Client: Which surface of the target does this antibody Fv cover?

Consultant: It covers a mostly helical face of a bacterial DUF2949 domain-containing protein, where hydrophobic side chains lie among charged ones. Every structure and outcome here is computed, and none has been confirmed by experiment.

Client: The target sequence is: MNNYVSREMIIYLFNVLGLDESTIELGIKLSLKNNTPLPILLWSYGMLTIEELDKLYSFLFQKMD

The starting binder is: VH: QVQLVQSGAEVKKPGSSVKVSCKASGGSISNYIISWVRQAPGQGLEWMGWILAIYGMTNYAQKFQGRVIITADESSNTAYMELNSLKSEDTAVYYCAKVRGDSSYGVPSSGDDALDIWGQGTMVTVSS VL: DIVLTQTPLSLPVSLGDQASISCRSSQSLDDSVGSNGLHWYLQKPGQSPKLLIYKASERYSGVPDRFSGSGSGTDFTLKISRVEAEDLGVYFCSQTTIVLKYTFGAGTKLELK

Structure prediction before any mutation:
């Protein structure tokens, strides 16, 4: 299963965290090139705070059970 | 075999509101992103917004921001679109449509997001 | 914002003709994974739109092989090799952003001469 990028990540980044489309598209390109999960890549470039990163992963994993 | 069935035609006065329903069958609405598109008489298609039904998360076209409310009710397997402060230019057929592809997984690519299943449309006429 | 320009707006045909419909995008629709989000819909008279082609060239389930889509970047074409009566109606091209914002062309009406 490819978990670098997902539709749910993209929608949360845009709708909840307020990142613009161009930033998300650049992040996707770099994530796939560098084999780094999109949230981690954005955090490492300073585009997400650690609190925002935590919120995103909490959202993504709320359906694990 | 997913089907979307919409509520019947409505005639409204300017300044009022309309709420159009879109009932899914052959699948659970919680698995879908439902998009709303309208078509004024003799004109093209205009996107209004969508709902990611499982989370109730919405996005609206800027033109409709502040006037449109899209909701979903899992218990009735139905999505709703409410358009407020109606004007004569809001006279149109309103469609709900399902976004192709799974809302939960996969590497996003353009093309997995076509609107593959459409409701039959709901005519809303706004006249004084 | 992306603009989709369809030509022609009206295309009169005789049954059995080839038909060709163009859609031009104001920006490239190629994405970072080598696909594009250009889709084609057919709206028959009195009906809702139906998905015909997605990803520029992929026929949706049940679509006859006389329909073909092609193109990349900014220029896209839908072709019908032999027009049948059931093909009459309005054809829309569409694109979708990664955040599911949809844009439609103005439509091309395929009609009998």
């Amino acid at each position: 299963m490819n978990n670098y990028v997902s539709r749910e990540m993209i929608i949360y980044l845009f709708n909840v965290l307020g990142l613009d489309e161009s930033t998300i598209e650049l992040g996707i390109k770099l994530s796939l090139k560098n084999n780094t999960p999109l949230p981690i890549l954005l955090w490492s470039y300073g585009m997400l705070t650690i609190e925002e990163l935590d919120k995103l992963y909490s959202f993504l994993f709320q359906k694990m059970d | 075999q997913v089907q979307l069935v919409q509520s019947g035609a409505e005639v409204k006065k300017p300044g009022s509101s309309v709420k159009v329903s879109c009932k899914a069958s052959g699948g659970s609405i919680s698995n879908y992103i439902i998009s709303w598109v309208r078509q004024a008489p003799g004109q093209g298609l205009e996107w209004m917004g969508w709902i990611l039904a499982i989370y109730g998360m919405t996005n609206y076209a800027q033109k409709f921001q502040g006037r449109v409310i899209i909701t979903a009710d899992e218990s009735s397997n139905t999505a709703y679109m409410e358009l407020n402060s109606l004007k004569s230019e809001d006279t149109a057929v309103y469609y709900c449509a399902k976004v192709r592809g799974d809302s939960s997984y996969g590497v996003p690519s353009s093309g997995d997001d076509a609107l593959d299943i459409w409701g039959q449309g709901t005519m809303v006429t706004v006249s004084s | 914002d992306i603009v989709l320009t369809q030509t022609p707006l009206s295309l009169p045909v005789s049954l059995g003709d080839q038909a060709s419909i163009s859609c031009r995008s104001s920006q490239s629709l190629d994405d970072s994974v080598g696909s594009n989000g250009l889709h084609w819909y057919l709206q028959k008279p009195g009906q809702s739109p139906k998905l015909l082609i997605y990803k520029a060239s992929e026929r949706y389930s049940g679509v006859p092989d006389r329909f073909s889509g092609s193109g990349s970047g900014t220029d896209f074409t839908l072709k019908i090799s032999r027009v049948e009566a059931e093909d009459l109606g309005v054809y829309f091209c569409s694109q979708t952003t990664i955040v599911l914002k949809y844009t439609f062309g103005a439509g091309t009406k395929l009609e009998l001469k």

Consultant: Numbering runs sequentially along each chain. Binder residues carry VH or VL; all others belong to the target. Each step is compared with the parent sequence, the best design so far.

Client: The first step puts tyrosine in place of VH Val107 in CDR-H3, which grazes Val5, and leucine in place of VL Gly34 in CDR-L1, which has no stable contact. Is that affinity-enhancing, affinity-reducing or neutral?

Consultant: Affinity-enhancing, as predicted, so both substitutions carry forward. VH Tyr107 lies against Val5 and Leu32 and shares a backbone hydrogen bond with Val5, while VL Leu34 brushes Ile10 and Ile28. Covering more hydrophobic surface may explain the gain, though neither substitution can be credited alone.

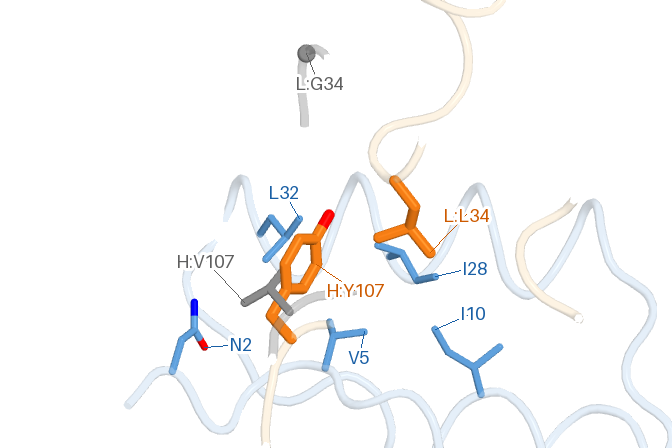
Tyrosine in place of VH Val107 and leucine in place of VL Gly34, with old side chains gray, new ones orange, and target residues including Val5, Ile10, Ile28 and Leu32 blue. Each close-up shows one of several predicted models, with close polar atoms joined by dashes; the text goes by what most predictions agree on, which may be fewer bonds.

Client: Next come valine in place of VH Leu52 in CDR-H2, which rests on Ile11, and methionine in place of VL Ile98 in CDR-L3, which meets Ile10, Ile24 and Glu25. Is this a stronger binder?

Consultant: No, it's predicted to be weaker, and the parent sequence stands. VL Met98 keeps the same partners, but VH Val52 hardly reaches Ile11. The shorter side chain may loosen the packing, or flexible methionine may fit less well.

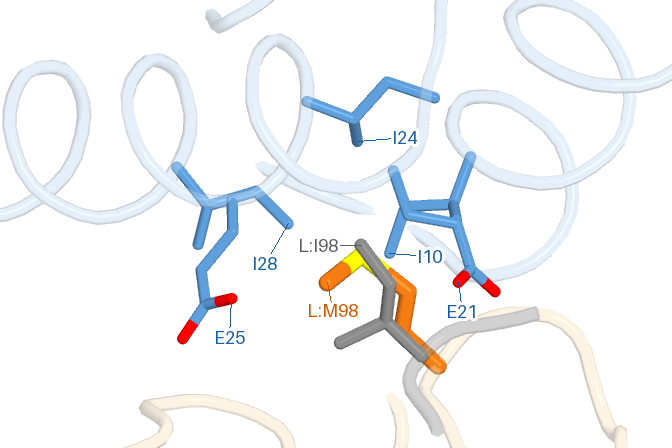
Methionine in place of VL Ile98, with target Ile10, Ile24 and Glu25.

Client: How would binding shift with leucine in place of VH Tyr107, which contacts Val5 and Leu32, and glutamate in place of VL Asp31, whose backbone hydrogen-bonds to Lys29?

Consultant: It isn't expected to shift, so neither is kept. Both new residues preserve those contacts, suggesting that they don't require an aromatic ring or a particular length of acid.

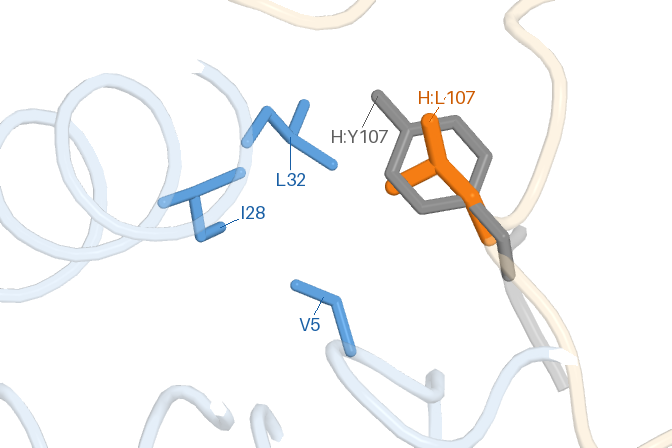
Leucine in place of VH Tyr107, with target Val5, Ile28 and Leu32.

Client: VL Thr96 in CDR-L3 makes no lasting contact with the target. Is valine in its place bad news for binding?

Consultant: No, the prediction is good news, and VL Val96 joins the parent sequence. It makes no lasting contact either, while VH Tyr107 loses Leu32 and VH Pro108 loses Ser6. The contacts don't explain this gain; an effect on loop shape is one possibility.

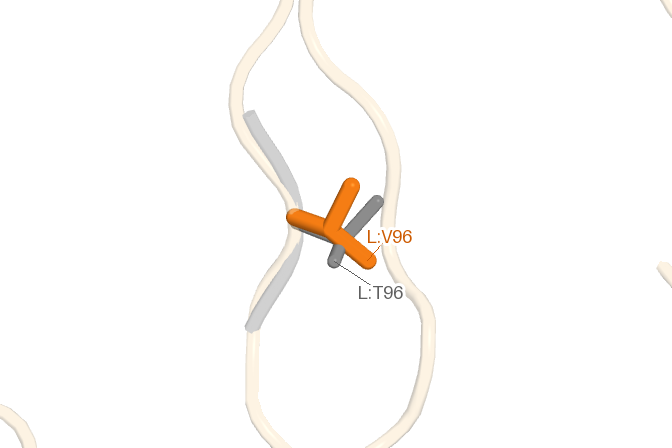
Valine in place of VL Thr96, with no target residue close enough to draw.

Client: Take leucine in place of VH Pro108, now without a steady partner, and tryptophan in place of VL Asp31, bonded through its backbone to Lys29. Gain, loss or neutral?

Consultant: Neutral for predicted binding, and both are dropped. VH Leu108 forms a backbone hydrogen bond with Val5 and lies along Val5, Ser6 and Arg7. VL Trp31 retains the Lys29 bond and reaches Glu25. Lost CDR-L3 packing on Ile24 and Phe14 may offset these additions.

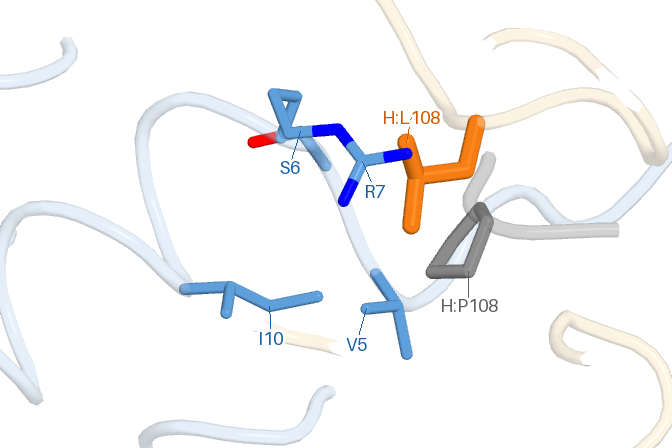
Leucine in place of VH Pro108, with target Val5, Ser6 and Arg7 and the old binder laid onto the new pose.

Client: VH Thr58 hydrogen-bonds through its backbone to Asn15. VL Val33 does likewise to Glu25 and sits against Ile28 and Lys29. Would serine in place of the first and isoleucine in place of the second outcompete the parent sequence?

Consultant: Plausibly not; they are modelled as evenly matched, so the parent sequence stays. VH Ser58 keeps its bond, as suits a backbone contact. VL Ile33 only skims Ile28 and Leu32, while VH Met57 gains contact with Asn15.

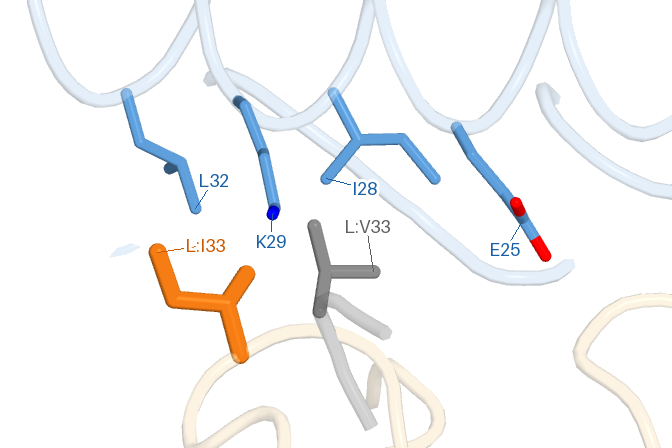
Isoleucine in place of VL Val33, with target Glu25, Ile28, Lys29 and Leu32.

Client: Classify tryptophan in place of VH Tyr105, which has no settled contact, together with glutamate in place of VL Asp31, the backbone partner of Lys29.

Consultant: Neutral in computed affinity, and neither carries forward. VH Trp105 reaches Leu60, and VL Glu31 retains the Lys29 bond. The added packing may be too peripheral to matter.

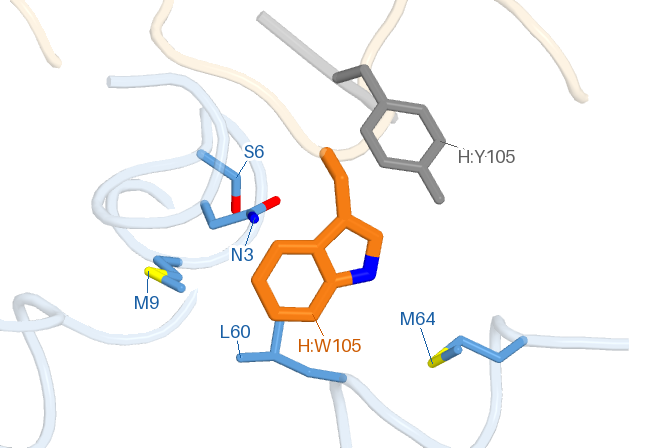
Tryptophan in place of VH Tyr105, with target Met9, Leu60 and Met64.

Client: Now consider glutamine in place of VH Trp50, which presses on Ile11, and tryptophan in place of VH Pro108, which lacks a stable partner. Does this variant bind more strongly?

Consultant: No, it's modelled as weaker and is set aside. VH Gln50 loses Ile11, while VH Trp108 makes backbone hydrogen bonds to Asn2 and Val5 and meets Arg7 and Ile10. The pose shifts, and VL Ile98 loses Ile10 and Ile24. Removing one large ring or inserting the other could disturb the hydrophobic fit.

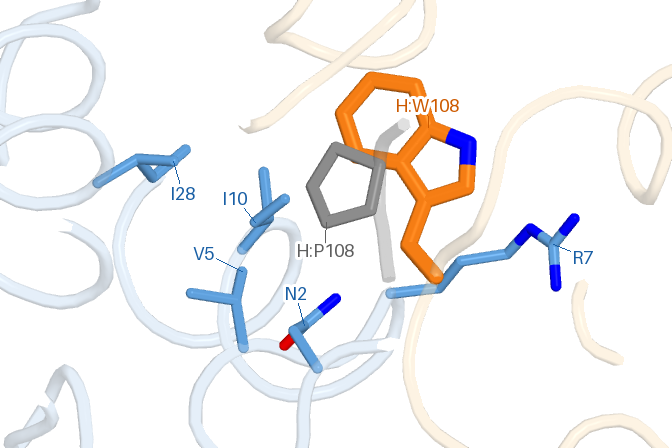
Tryptophan in place of VH Pro108, with target Asn2, Val5, Arg7 and Ile10.

Client: VH Val99 in CDR-H3 just brushes Arg7. How would binding shift with aspartate in its place?

Consultant: It's predicted to weaken sharply, so valine stays. VH Asp99 forms a salt bridge with Arg7, yet this substitution alone causes the loss. One inference is that stripping water from the carboxylate and giving up valine's packing cost more than the bridge returns.

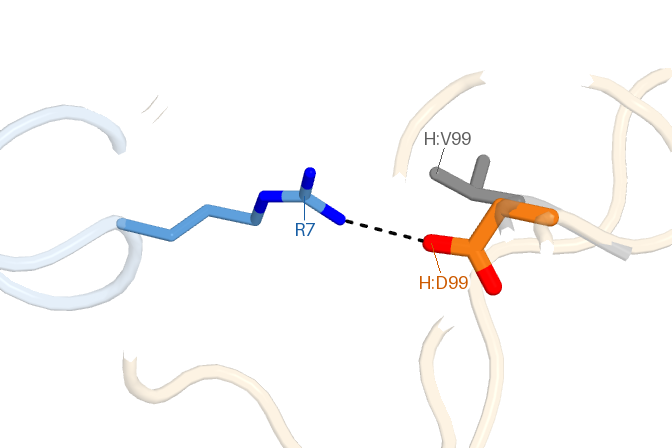
Aspartate in place of VH Val99, with target Arg7.

Client: Is it bad news to put leucine in place of VH Pro108, with no steady contact, and serine in place of VL Leu100, which grazes Arg7?

Consultant: Yes, very bad news for predicted binding, and both are dropped. VH Leu108 bonds through its backbone to Asn2 and Val5 and lies against Ser6 and Arg7. VL Ser100 skims Ile11, and VL Ile98 loses Ile10. Since VH Leu108 appears in an earlier neutral pair, suspicion falls on the serine, which may deprive CDR-L3 of hydrophobic support.

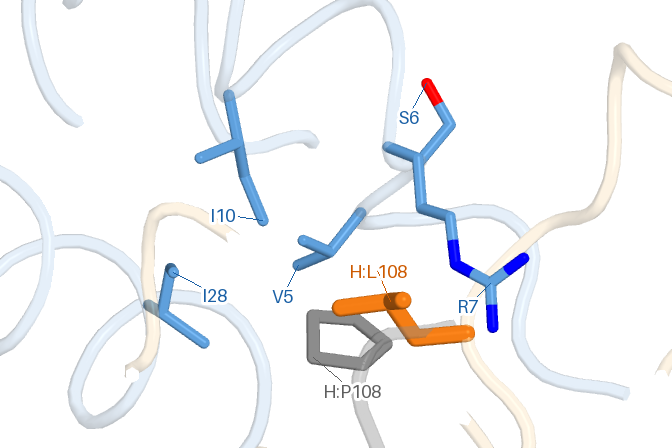
Leucine in place of VH Pro108, with target Val5, Ser6, Arg7 and Ile10.

Client: VL Ser32 hydrogen-bonds to Glu25. Label alanine in its place as gain, loss or neutral.

Consultant: Neutral in the prediction, so serine remains. Alanine gives up the bond and finds no other partner, suggesting that this bond adds little, perhaps because water can replace it.

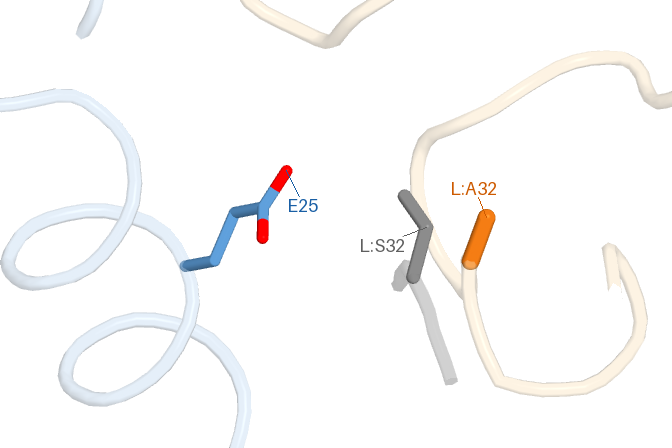
Alanine in place of VL Ser32, with target Glu25.

Client: VH Gly106 lightly touches Val5, Ser6 and Arg7, and VL Leu100 grazes Arg7. Would tyrosine in place of the glycine and glutamate in place of the leucine outcompete the parent sequence?

Consultant: No, the variant is expected to lose and isn't kept. VH Tyr106 rests on Ser6, and VL Glu100 forms a salt bridge with Arg7. Again a bridge to Arg7 accompanies a loss, although the cause could be losing either glycine's flexibility or leucine's hydrophobic bulk.

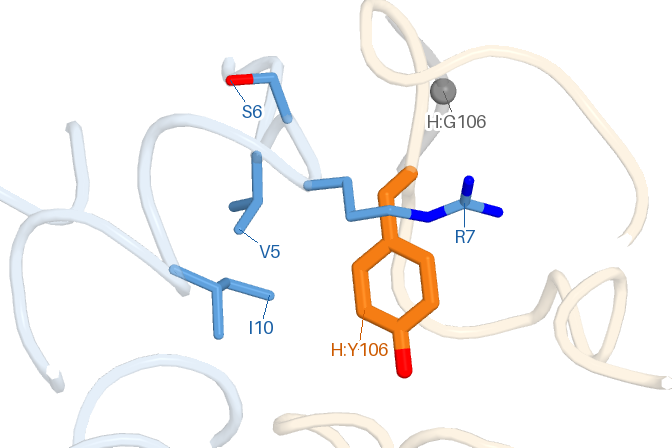
Tyrosine in place of VH Gly106, with target Val5, Ser6 and Arg7.

Client: Classify tyrosine in place of VH Ser104, which skims Glu8 and Lys63, plus histidine in place of VL Ser32, the hydrogen-bond partner of Glu25.

Consultant: Neutral for modelled affinity, leaving the parent sequence unchanged. VH Tyr104 lies against Asn3 and Ser6, and nearby CDR-H3 backbone gains bonds to Arg7. VL His32 has no stable contact, which fits the idea that the Glu25 bond is dispensable.

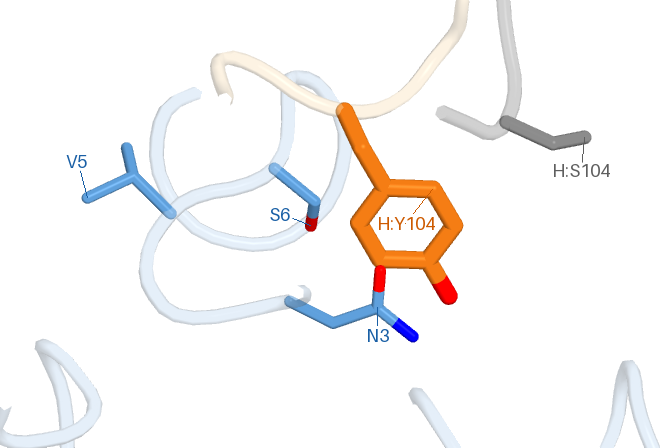
Tyrosine in place of VH Ser104, with target Asn3, Val5 and Ser6 and the old binder laid onto the new pose.

Client: Does isoleucine in place of VH Pro108, which holds no lasting contact, make a stronger binder by itself?

Consultant: No, it's predicted to bind about as well and isn't adopted. VH Ile108 shares a backbone hydrogen bond with Val5 and meets Ser6 and Arg7, while VL Lys101 loses Phe14. These changes may cancel, or each may be worth little.

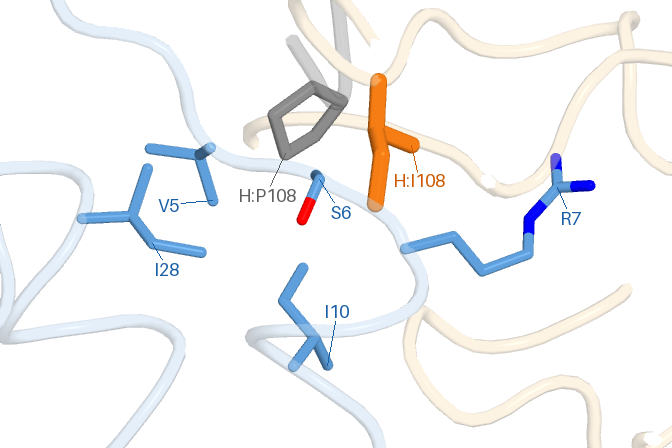
Isoleucine in place of VH Pro108, with target Val5, Ser6 and Arg7.

Client: How would binding shift with aspartate in place of VH Ser104, lightly touching Glu8 and Lys63, and proline in place of VL Leu100, lightly touching Arg7?

Consultant: It's expected to weaken greatly, and both are rejected. No reliable pose emerges, so contacts can't explain the loss. Proline might distort CDR-L3, or aspartate might repel Glu8.

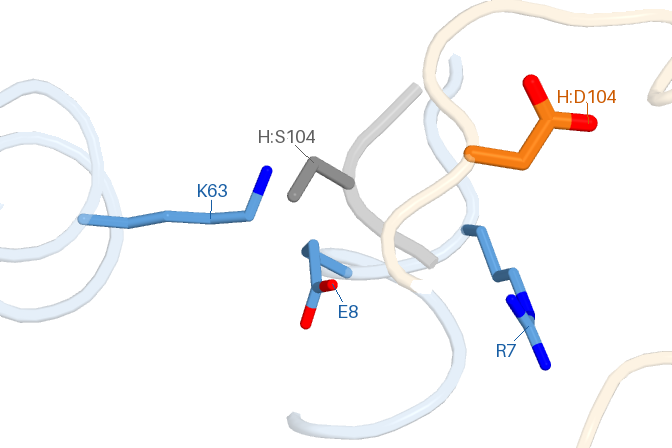
Aspartate in place of VH Ser104, with target Arg7, Glu8 and Lys63.

Client: Consider phenylalanine in place of VH Leu52, which rests on Ile11, and valine in place of VH Pro108, without a steady partner. Is that bad news for binding?

Consultant: No, it's predicted to be good news, and both are kept. VH Phe52 spans Glu8 and Ile11, while VH Val108 sits against Ile10. Fuller coverage of these neighbouring isoleucines is a plausible reason, though the two contributions can't be separated.

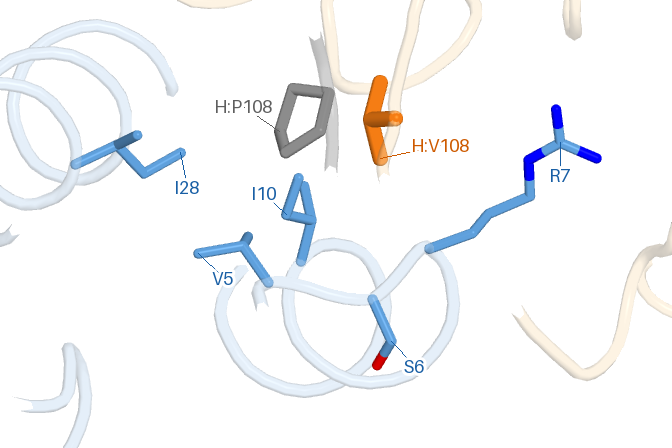
Valine in place of VH Pro108, with target Val5, Arg7 and Ile10.

Client: Which design is best overall?

Consultant: That last one, combining VH Phe52, VH Tyr107, VH Val108, VL Leu34 and VL Val96. Its predicted binding is far better than the starting design's, with moderate confidence in the modelled interface.

Its sequence is: VH: QVQLVQSGAEVKKPGSSVKVSCKASGGSISNYIISWVRQAPGQGLEWMGWIFAIYGMTNYAQKFQGRVIITADESSNTAYMELNSLKSEDTAVYYCAKVRGDSSYGYVSSGDDALDIWGQGTMVTVSS VL: DIVLTQTPLSLPVSLGDQASISCRSSQSLDDSVLSNGLHWYLQKPGQSPKLLIYKASERYSGVPDRFSGSGSGTDFTLKISRVEAEDLGVYFCSQVTIVLKYTFGAGTKLELK

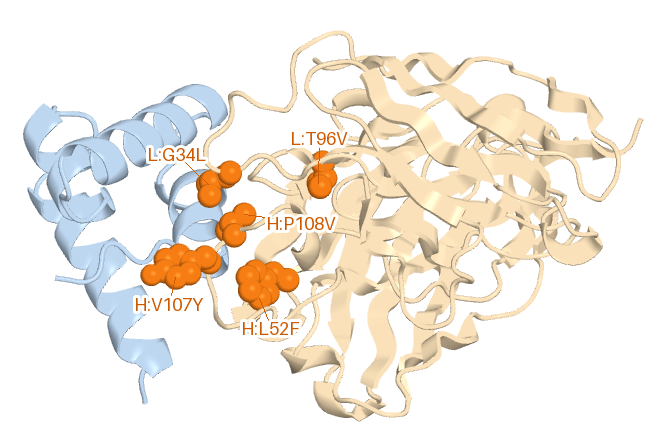
The whole final complex, with the target pale blue, the binder pale orange and side chains that differ from the start as orange spheres.

Client: What does this target want from a binder?

Consultant: The predictions favor hydrophobic coverage of its helical face. Aromatic VH Trp50 and VH Phe52 cover Ile11, while VH Tyr55 and VH Met57 meet Phe59. Branched aliphatic side chains suit the adjoining surface: VH Val108 on Ile10, VL Ile98 on Ile10 and Ile24, VL Val99 on Phe14, and VL Val33 on Ile28. VH Tyr107 ends up against Tyr4, though leucine also appears tolerated there earlier. Polar contacts include the VH Thr58 backbone with Asn15, and VL Thr97 and VL Lys101 with Glu21.

They also favor nonpolar residues at some positions that touch the target little or not at all: VL Val96, VH Val99 and probably VL Leu100, whose replacements all occur in losing pairs. They argue against shrinking the side chains over Ile11 or trading hydrophobic residues for acids beside Arg7, and they show that extra contacts alone need not improve a design.